Scientist: A loop phenylalanine sits amid the modelled binding site on our target, the Bacillota UPF0102 protein SAMN05216340_11712. The binder is a nanobody, numbered sequentially along its chain.

The target is: MKNMGLWGENKAVEFLKAKNYTILARNYHSRFGEIDIIARKQNTIIFVEVKTRKNTAFGFPAEFVDYQKQQKIMKTAQLYINDNFNAEFDYRFDIIEVFHYDDNKVKFNHLKGAFEL

The starting binder is: QGQLVESGGGLVQPGGSLRLSCADAGSSFSNFLSGWYRQAPGKERELVARIGVYRPDAYADFVKGRFTISRDNAKSTLYLQMNSLKPEDTAMYYCAKLDRHDGVLLRFYWGQGTRVTVSA

Backbone model:
């Protein structure tokens, strides 16, 4: 069932495309969890968690992919890597915060390499 | 520097067995995907077997039932037991692991390979 998360994901996809990322997959599921967006730029595959934040001051510290969720995303990513093997790629885990304000303005904070590996 | 070193290859007759070893001098195999891949002359490198921290062992369809991947964490060593070898198994065999690079990336690291030749 898609709702507010879908809106945020759509905005993150638009943001990534504007930054010349190629979108490889969305809502990639495994028995361990889900990855919101899988994208590529040059030789790097990026696993992206999208967080929608409403009426939150821009620049507030990104806090909220807790350790357990990071592990689920990392497990799911390794299944993706296994199923889509390419020896030349590097892999990175990012967070994109999508800030939504009452006047329909949207801001983005792209936290590259946000997971503790 | 983690450096993967394969050993145990050689010449063997069809139906024979070999045990490949892959030692990791710099770190362990415990955190991310590791596995065995092979490359025959003129062909692309292909999966043979993988072992992951989070996932049961995976084998390429062509080797299921004949090969067994295992890991000895105390020795930081990955193994491939190869039984019932066939001429089409002739290839250079590579150990690989997915591991940290530059603090924020994951990257596959590869050994130099060990040659397996299966011929009468």
């Amino acid at each position: 069932m898609k709702n507010m998360g879908l809106w945020g994901e759509n905005k993150a996809v638009e943001f990534l495309k504007a930054k010349n990322y190629t979108i490889l997959a969305r809502n990639y599921h495994s028995r361990f969890g889900e990855i919101d967006i899988i994208a590529r730029k040059q030789n790097t595959i990026i696993f992206v968690e999208v967080k929608t934040r409403k009426n939150t001051a821009f620049g507030f510290p990104a806090e909220f992919v807790d350790y357990q969720k990071q592990q689920k995303i990392m497990k799911t990513a390794q299944l993706y890597i296994n199923d889509n093997f390419n020896a030349e790629f590097d892999y990175r885990f990012d967070i994109i915060e999508v800030f939504h304000y009452d006047d329909n303005k949207v801001k983005f904070n792209h936290l590259k390499g946000a997971f503790e590996l | 520097q983690g450096q993967l070193v394969e050993s145990g290859g050689g010449l063997v007759q069809p139906g024979g067995s070999l045990r490949l070893s892959c030692a990791d001098a710099g770190s362990s195999f415990s955190n991310f995907l590791s596995g065995w891949y092979r490359q025959a002359p003129g062909k692309e490198r292909e999966l043979v077997a993988r072992i992951g921290v989070y996932r049961p062992d995976a084998y390429a369809d062509f080797v299921k039932g004949r090969f067994t991947i295992s890991r000895d964490n105390a020795k930081s060593t990955l193994y491939l037991q190869m039984n019932s070898l066939k001429p089409e198994d002739t290839a250079m065999y590579y150990c690989a692991k997915l591991d940290r690079h530059d603090g924020v990336l994951l990257r596959f690291y590869w050994g130099q390979g060990t040659r397996v030749t299966v011929s009468a």

Colleague: Every structure and effect we discuss is computed by structure prediction, not measured.

Scientist: Is the binder predicted to be worse after changing Arg50 to Ile, Arg100 to Asp and Leu106 to Tyr?

Colleague: Yes, far worse, so the start remains our reference, the best design so far. There, Arg50 in CDR2 hydrogen-bonds to target Asn82, while in CDR3 Arg100 hydrogen-bonds to target Leu117 and Leu106 pairs backbones with target Tyr91. The mutant cannot be placed reliably, and no single replacement can be blamed.

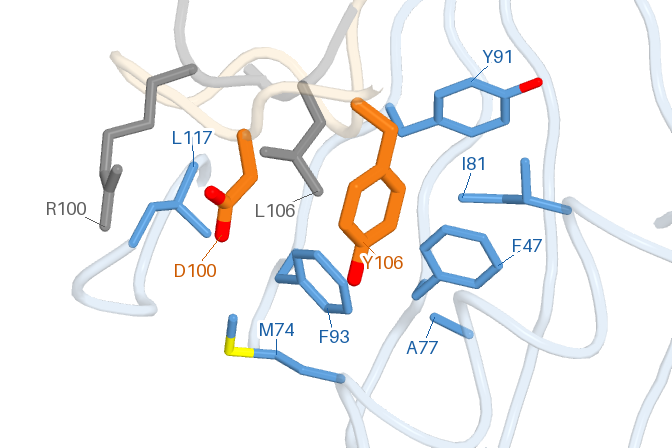
Leu106 to Tyr and Arg100 to Asp are overlaid on the earlier pose near target Tyr91 and Leu117, with old side chains gray, new ones orange and target residues blue. Throughout, dashed lines are the polar contacts of just the one model drawn; the text counts only contacts that most of the models share.

Scientist: Is binding enhanced by Asn31 to Glu, in CDR1?

Colleague: Yes, predicted binding is enhanced, and this becomes the reference. Asn31 only grazes target Gln78, whereas Glu31 hydrogen-bonds to it through the backbone. That may anchor the loop against the helix, although binder Phe32 loses contact with target Met74.

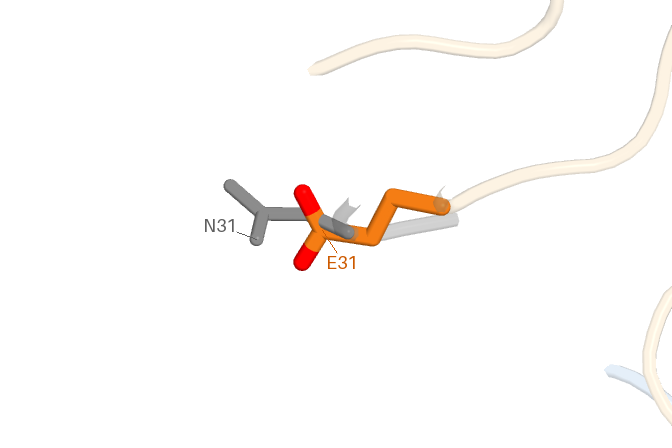
Asn31 to Glu is shown with no target residue near enough to draw.

Scientist: Do Arg100 to Lys and Leu105 to Ile, in CDR3, reduce affinity?

Colleague: No, expected affinity is about the same, and the reference stays. Lys100 still rests on target Leu117, while position 105 shifts from target Arg92 to Asp90. Preserving charge and hydrophobicity probably makes the pair tolerable.

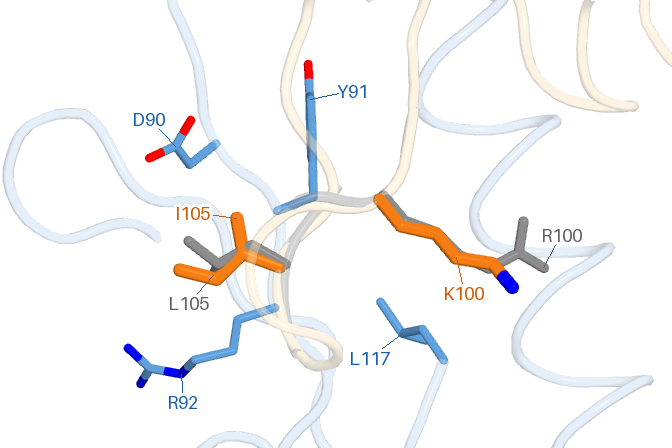
Leu105 to Ile and Arg100 to Lys appear with target Asp90, Arg92 and Leu117.

Scientist: Do Tyr54 to Phe and Leu106 to Met strengthen the binder's hold?

Colleague: No, modelled binding gets weaker, so neither is kept. In CDR2, Phe54 retains the backbone bond to target Arg31 but lacks the hydroxyl and loses contact with target Gln78. Met106 keeps its backbone pairing but trades packing on target Tyr91 for Phe93. Either change could be responsible.

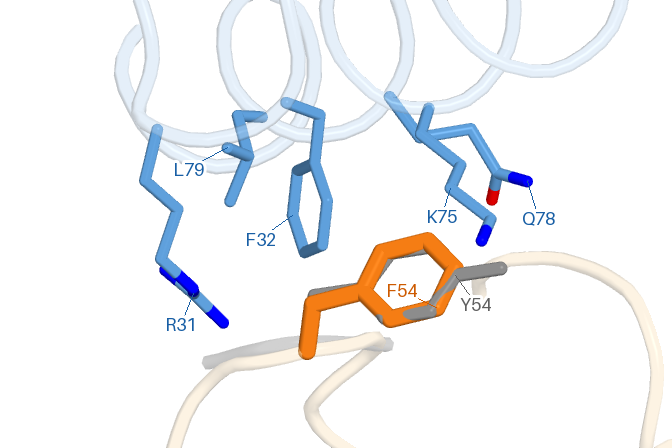
Tyr54 to Phe is shown among target Arg31, Phe32, Lys75, Gln78 and Leu79.

Scientist: What do Arg55 to Ala and Val104 to Thr do to binding?

Colleague: They strengthen it in the prediction, and both join the reference. Arg55 in CDR2 forms a salt bridge with target Asp83 but lies near the positive target Arg31. Alanine removes both interactions, and relief from repulsion may outweigh the lost bridge. Position 104 in CDR3 only skims the target either way, though its contribution cannot be separated.

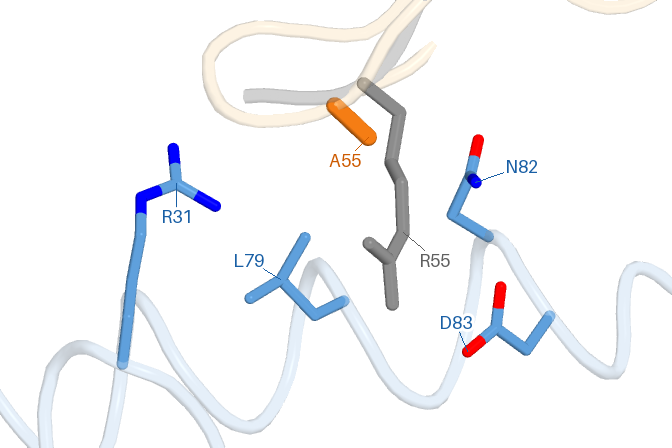
Arg55 to Ala appears beside target Arg31, Leu79, Asn82 and Asp83.

Scientist: Is the binder worse after Asp57 to Pro, His101 to Tyr and Gly103 to Pro?

Colleague: No, it is predicted to bind better, and all three carry forward. Positions 57 and 101 make no lasting target contact before or after. Pro103 keeps glycine's backbone pairing with target Leu117, while binder Arg100 gains a hydrogen bond there and binder Thr104 settles against target Gly113. Proline may stiffen CDR3 usefully, but no mutant isolates it.

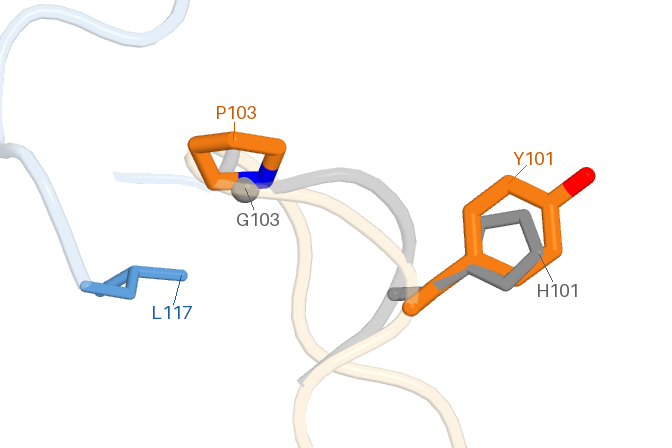
Gly103 to Pro and His101 to Tyr are shown with target Leu117.

Scientist: Does Arg50 to Leu enhance binding?

Colleague: No, computed binding is greatly diminished, so arginine stays. Leucine still lies against target Asn82 and Phe85 but cannot supply arginine's hydrogen bonds to that asparagine. Binder Glu31 also loses its bond to target Gln78. Packing alone seems insufficient here.

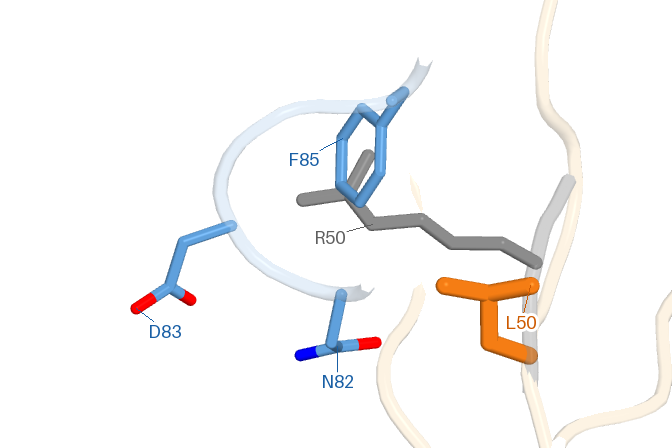
Arg50 to Leu appears with target Asn82, Asp83 and Phe85.

Scientist: Does Leu105 to Asp reduce affinity?

Colleague: Yes, predicted affinity falls sharply, and the reference stands. Leucine lies across Asp90 and Arg92 on the target's strand. The mutant has no dependable pose, but a carboxylate beside target Asp90 would plausibly be repelled.

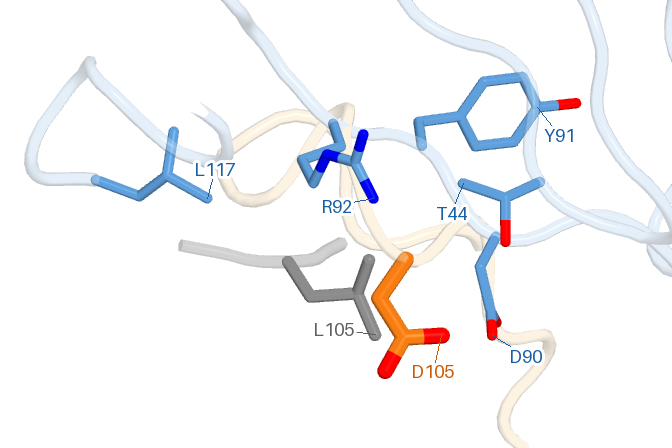
Leu105 to Asp is overlaid on the earlier pose near target Asp90 and Arg92.

Scientist: Does Leu33 to Pro, in CDR1, strengthen the hold?

Colleague: Yes, modelled binding strengthens, making this the reference. Leucine touches target Gln78, Ile81 and Asn82; proline keeps Ile81 and adds Phe85, that loop phenylalanine. Binder Leu98 also takes over from binder Phe108 against target Ile81. The compact ring may fit this hydrophobic patch better.

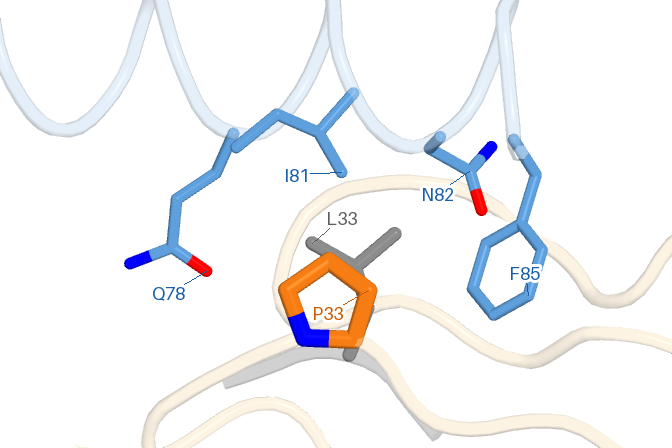
Leu33 to Pro is shown with target Gln78, Ile81, Asn82 and Phe85.

Scientist: What happens with Pro33 to Tyr, Tyr54 to Thr and Arg100 to Ile?

Colleague: Predicted binding weakens greatly, and none is kept. The replacements alter residues touching target Ile81 and Phe85, the helix around target Lys75, and target Leu117, respectively. Crowding or lost contacts could matter, but without a credible pose the cause stays open.

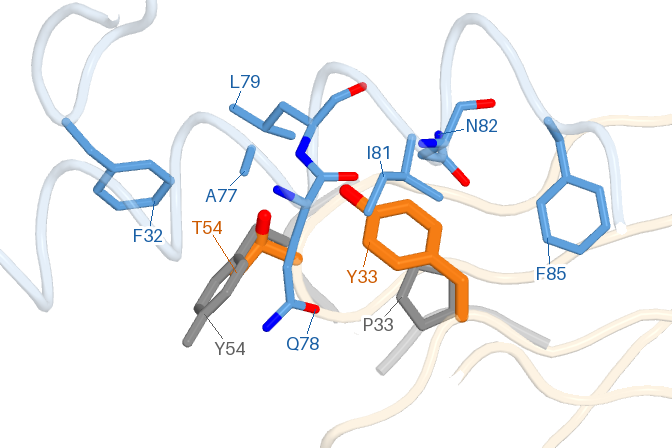
Tyr54 to Thr and Pro33 to Tyr are overlaid on the earlier pose near target Phe32, Gln78, Ile81 and Phe85.

Scientist: Is the binder worse with Leu98 to Trp and Thr104 to Gln?

Colleague: Yes, it is expected to bind far worse, so the reference holds. In CDR3, Leu98 nestles against target Ile81 and Tyr91, and Thr104 against target Gly113. Tryptophan may be too bulky, though the mutant's placement is uncertain and glutamine could contribute.

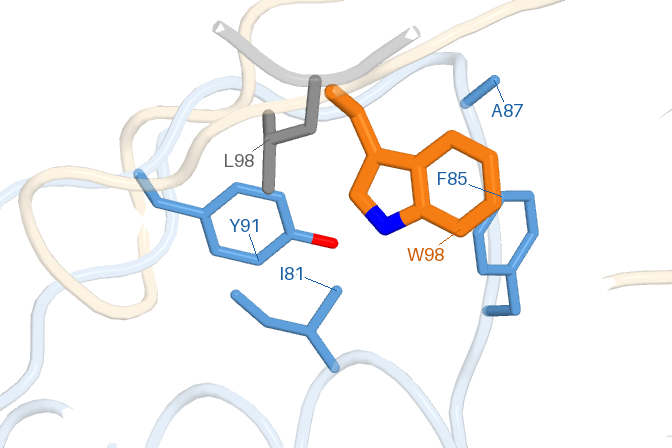
Leu98 to Trp is overlaid on the earlier pose near target Ile81, Phe85 and Tyr91.

Scientist: Is binding enhanced by Gly52 to Asp, in CDR2?

Colleague: No, it is diminished in the prediction, and glycine stays. Glycine hardly reaches target Asn82; aspartate presses against it, while binder Tyr54 loses contact with target Leu79. The added side chain may nudge the loop off the helix.

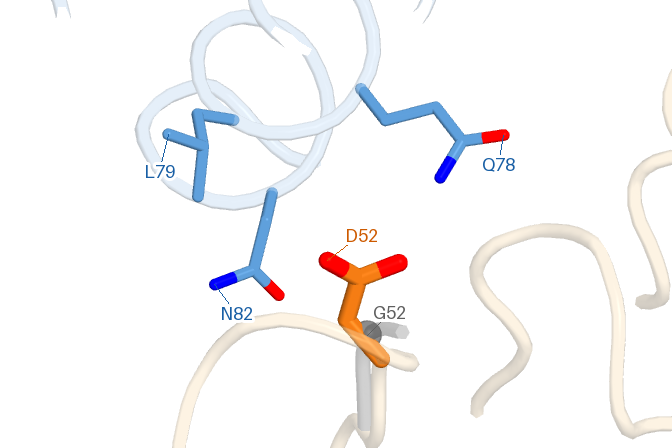
Gly52 to Asp appears with target Gln78, Leu79 and Asn82.

Scientist: Does Asp99 to Gly lower affinity?

Colleague: No, computed affinity is essentially unchanged, and the reference keeps aspartate. Neither residue at this CDR3 position steadily touches the target, which probably explains the indifference.

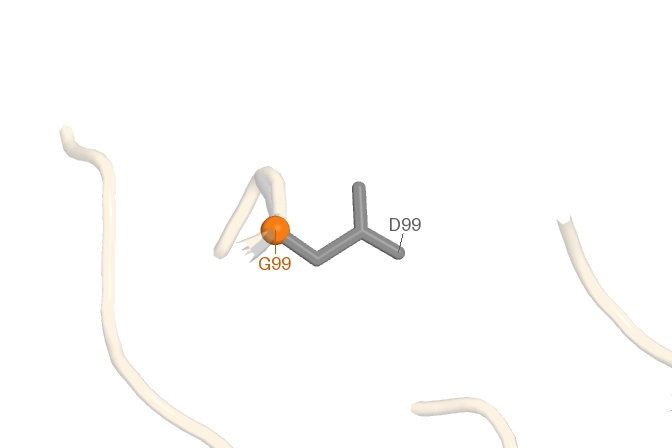
Asp99 to Gly is shown with no target residue within drawing range.

Scientist: Does Arg100 to Lys alone tighten the hold?

Colleague: No, predicted binding stays roughly level, and arginine remains. Lysine keeps the packing against target Leu117 but loses the hydrogen bond to its backbone, suggesting that this bond adds little.

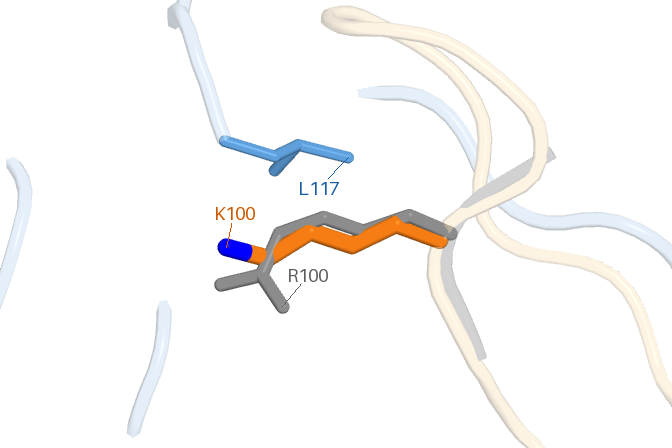
Arg100 to Lys appears beside target Leu117.

Scientist: What does Gly35 to Phe, in CDR1, do?

Colleague: It greatly weakens modelled binding and is dropped. Glycine just brushes target Phe85. The new ring reaches target Ala87, but binder Tyr37 loses its hydrogen bond and packing there, and binder Pro33 leaves target Phe85. The ring seems to fill space the target's loop needs.

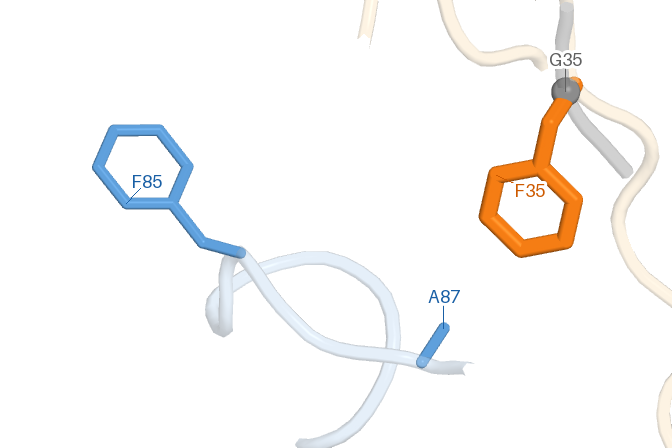
Gly35 to Phe is shown with target Phe85 and Ala87.

Scientist: Is the binder worse after Ser34 to Met and Ala55 to Glu?

Colleague: Yes, far worse by prediction, so neither carries forward. Ser34 in CDR1 lightly touches target Phe85, as Ala55 does target Leu79 and Asn82. Longer side chains might crowd the interface, or glutamate might repel target Asp83, but no trustworthy pose settles it.

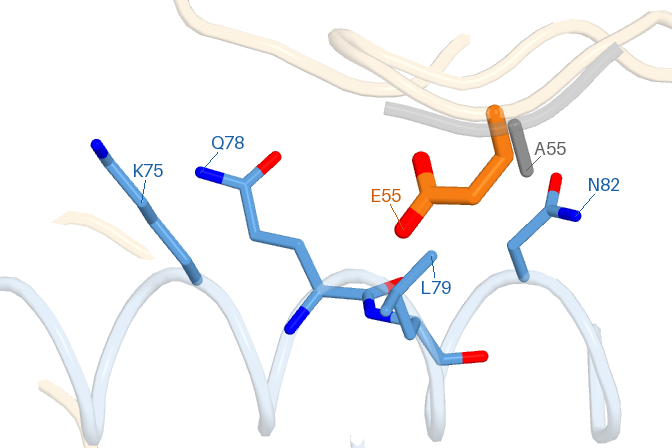
Ala55 to Glu is overlaid on the earlier pose near target Leu79 and Asn82.

Scientist: Which design is best overall?

Colleague: The one carrying Glu31, Pro33, Ala55, Pro57, Tyr101, Pro103 and Thr104. It is predicted to bind far better than the start, with a confidently modelled interface.

Its sequence is: QGQLVESGGGLVQPGGSLRLSCADAGSSFSEFPSGWYRQAPGKERELVARIGVYAPPAYADFVKGRFTISRDNAKSTLYLQMNSLKPEDTAMYYCAKLDRYDPTLLRFYWGQGTRVTVSA

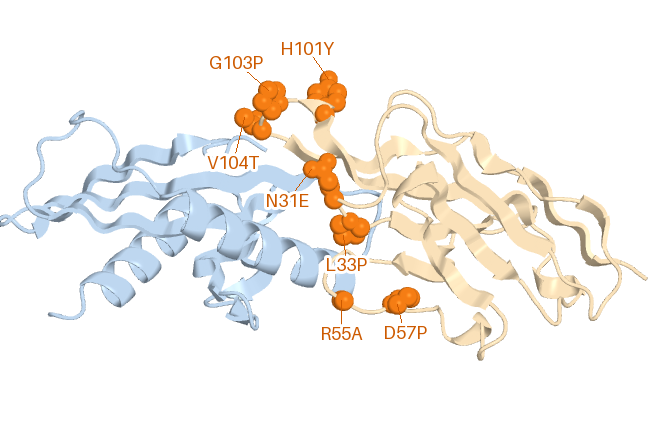
The final complex shows the target in pale blue and the binder in pale orange, with side chains that differ from the start as orange spheres.

Scientist: So what does this target want from a binder?

Colleague: The predictions favor hydrophobic cover for target Ile81, Phe85, Ala87 and Tyr91, supplied by binder Pro33, Tyr37, Leu98 and Phe108. Along the helix, they favor binder Arg50 hydrogen-bonding to target Asn82, Glu31 bonding through its backbone to target Gln78, and probably tyrosine at 54. In CDR3, Pro103 and Leu106 pair backbones with target Leu117 and Tyr91, Arg107 forms a salt bridge with target Asp90, position 105 suits an aliphatic side chain, and 100 accepts arginine or lysine.

They disfavor losing the hydrogen bonds at binder position 50, placing aspartate at 52 or 105, and adding bulk at 35, where room for the target's loop appears worth more than a new contact.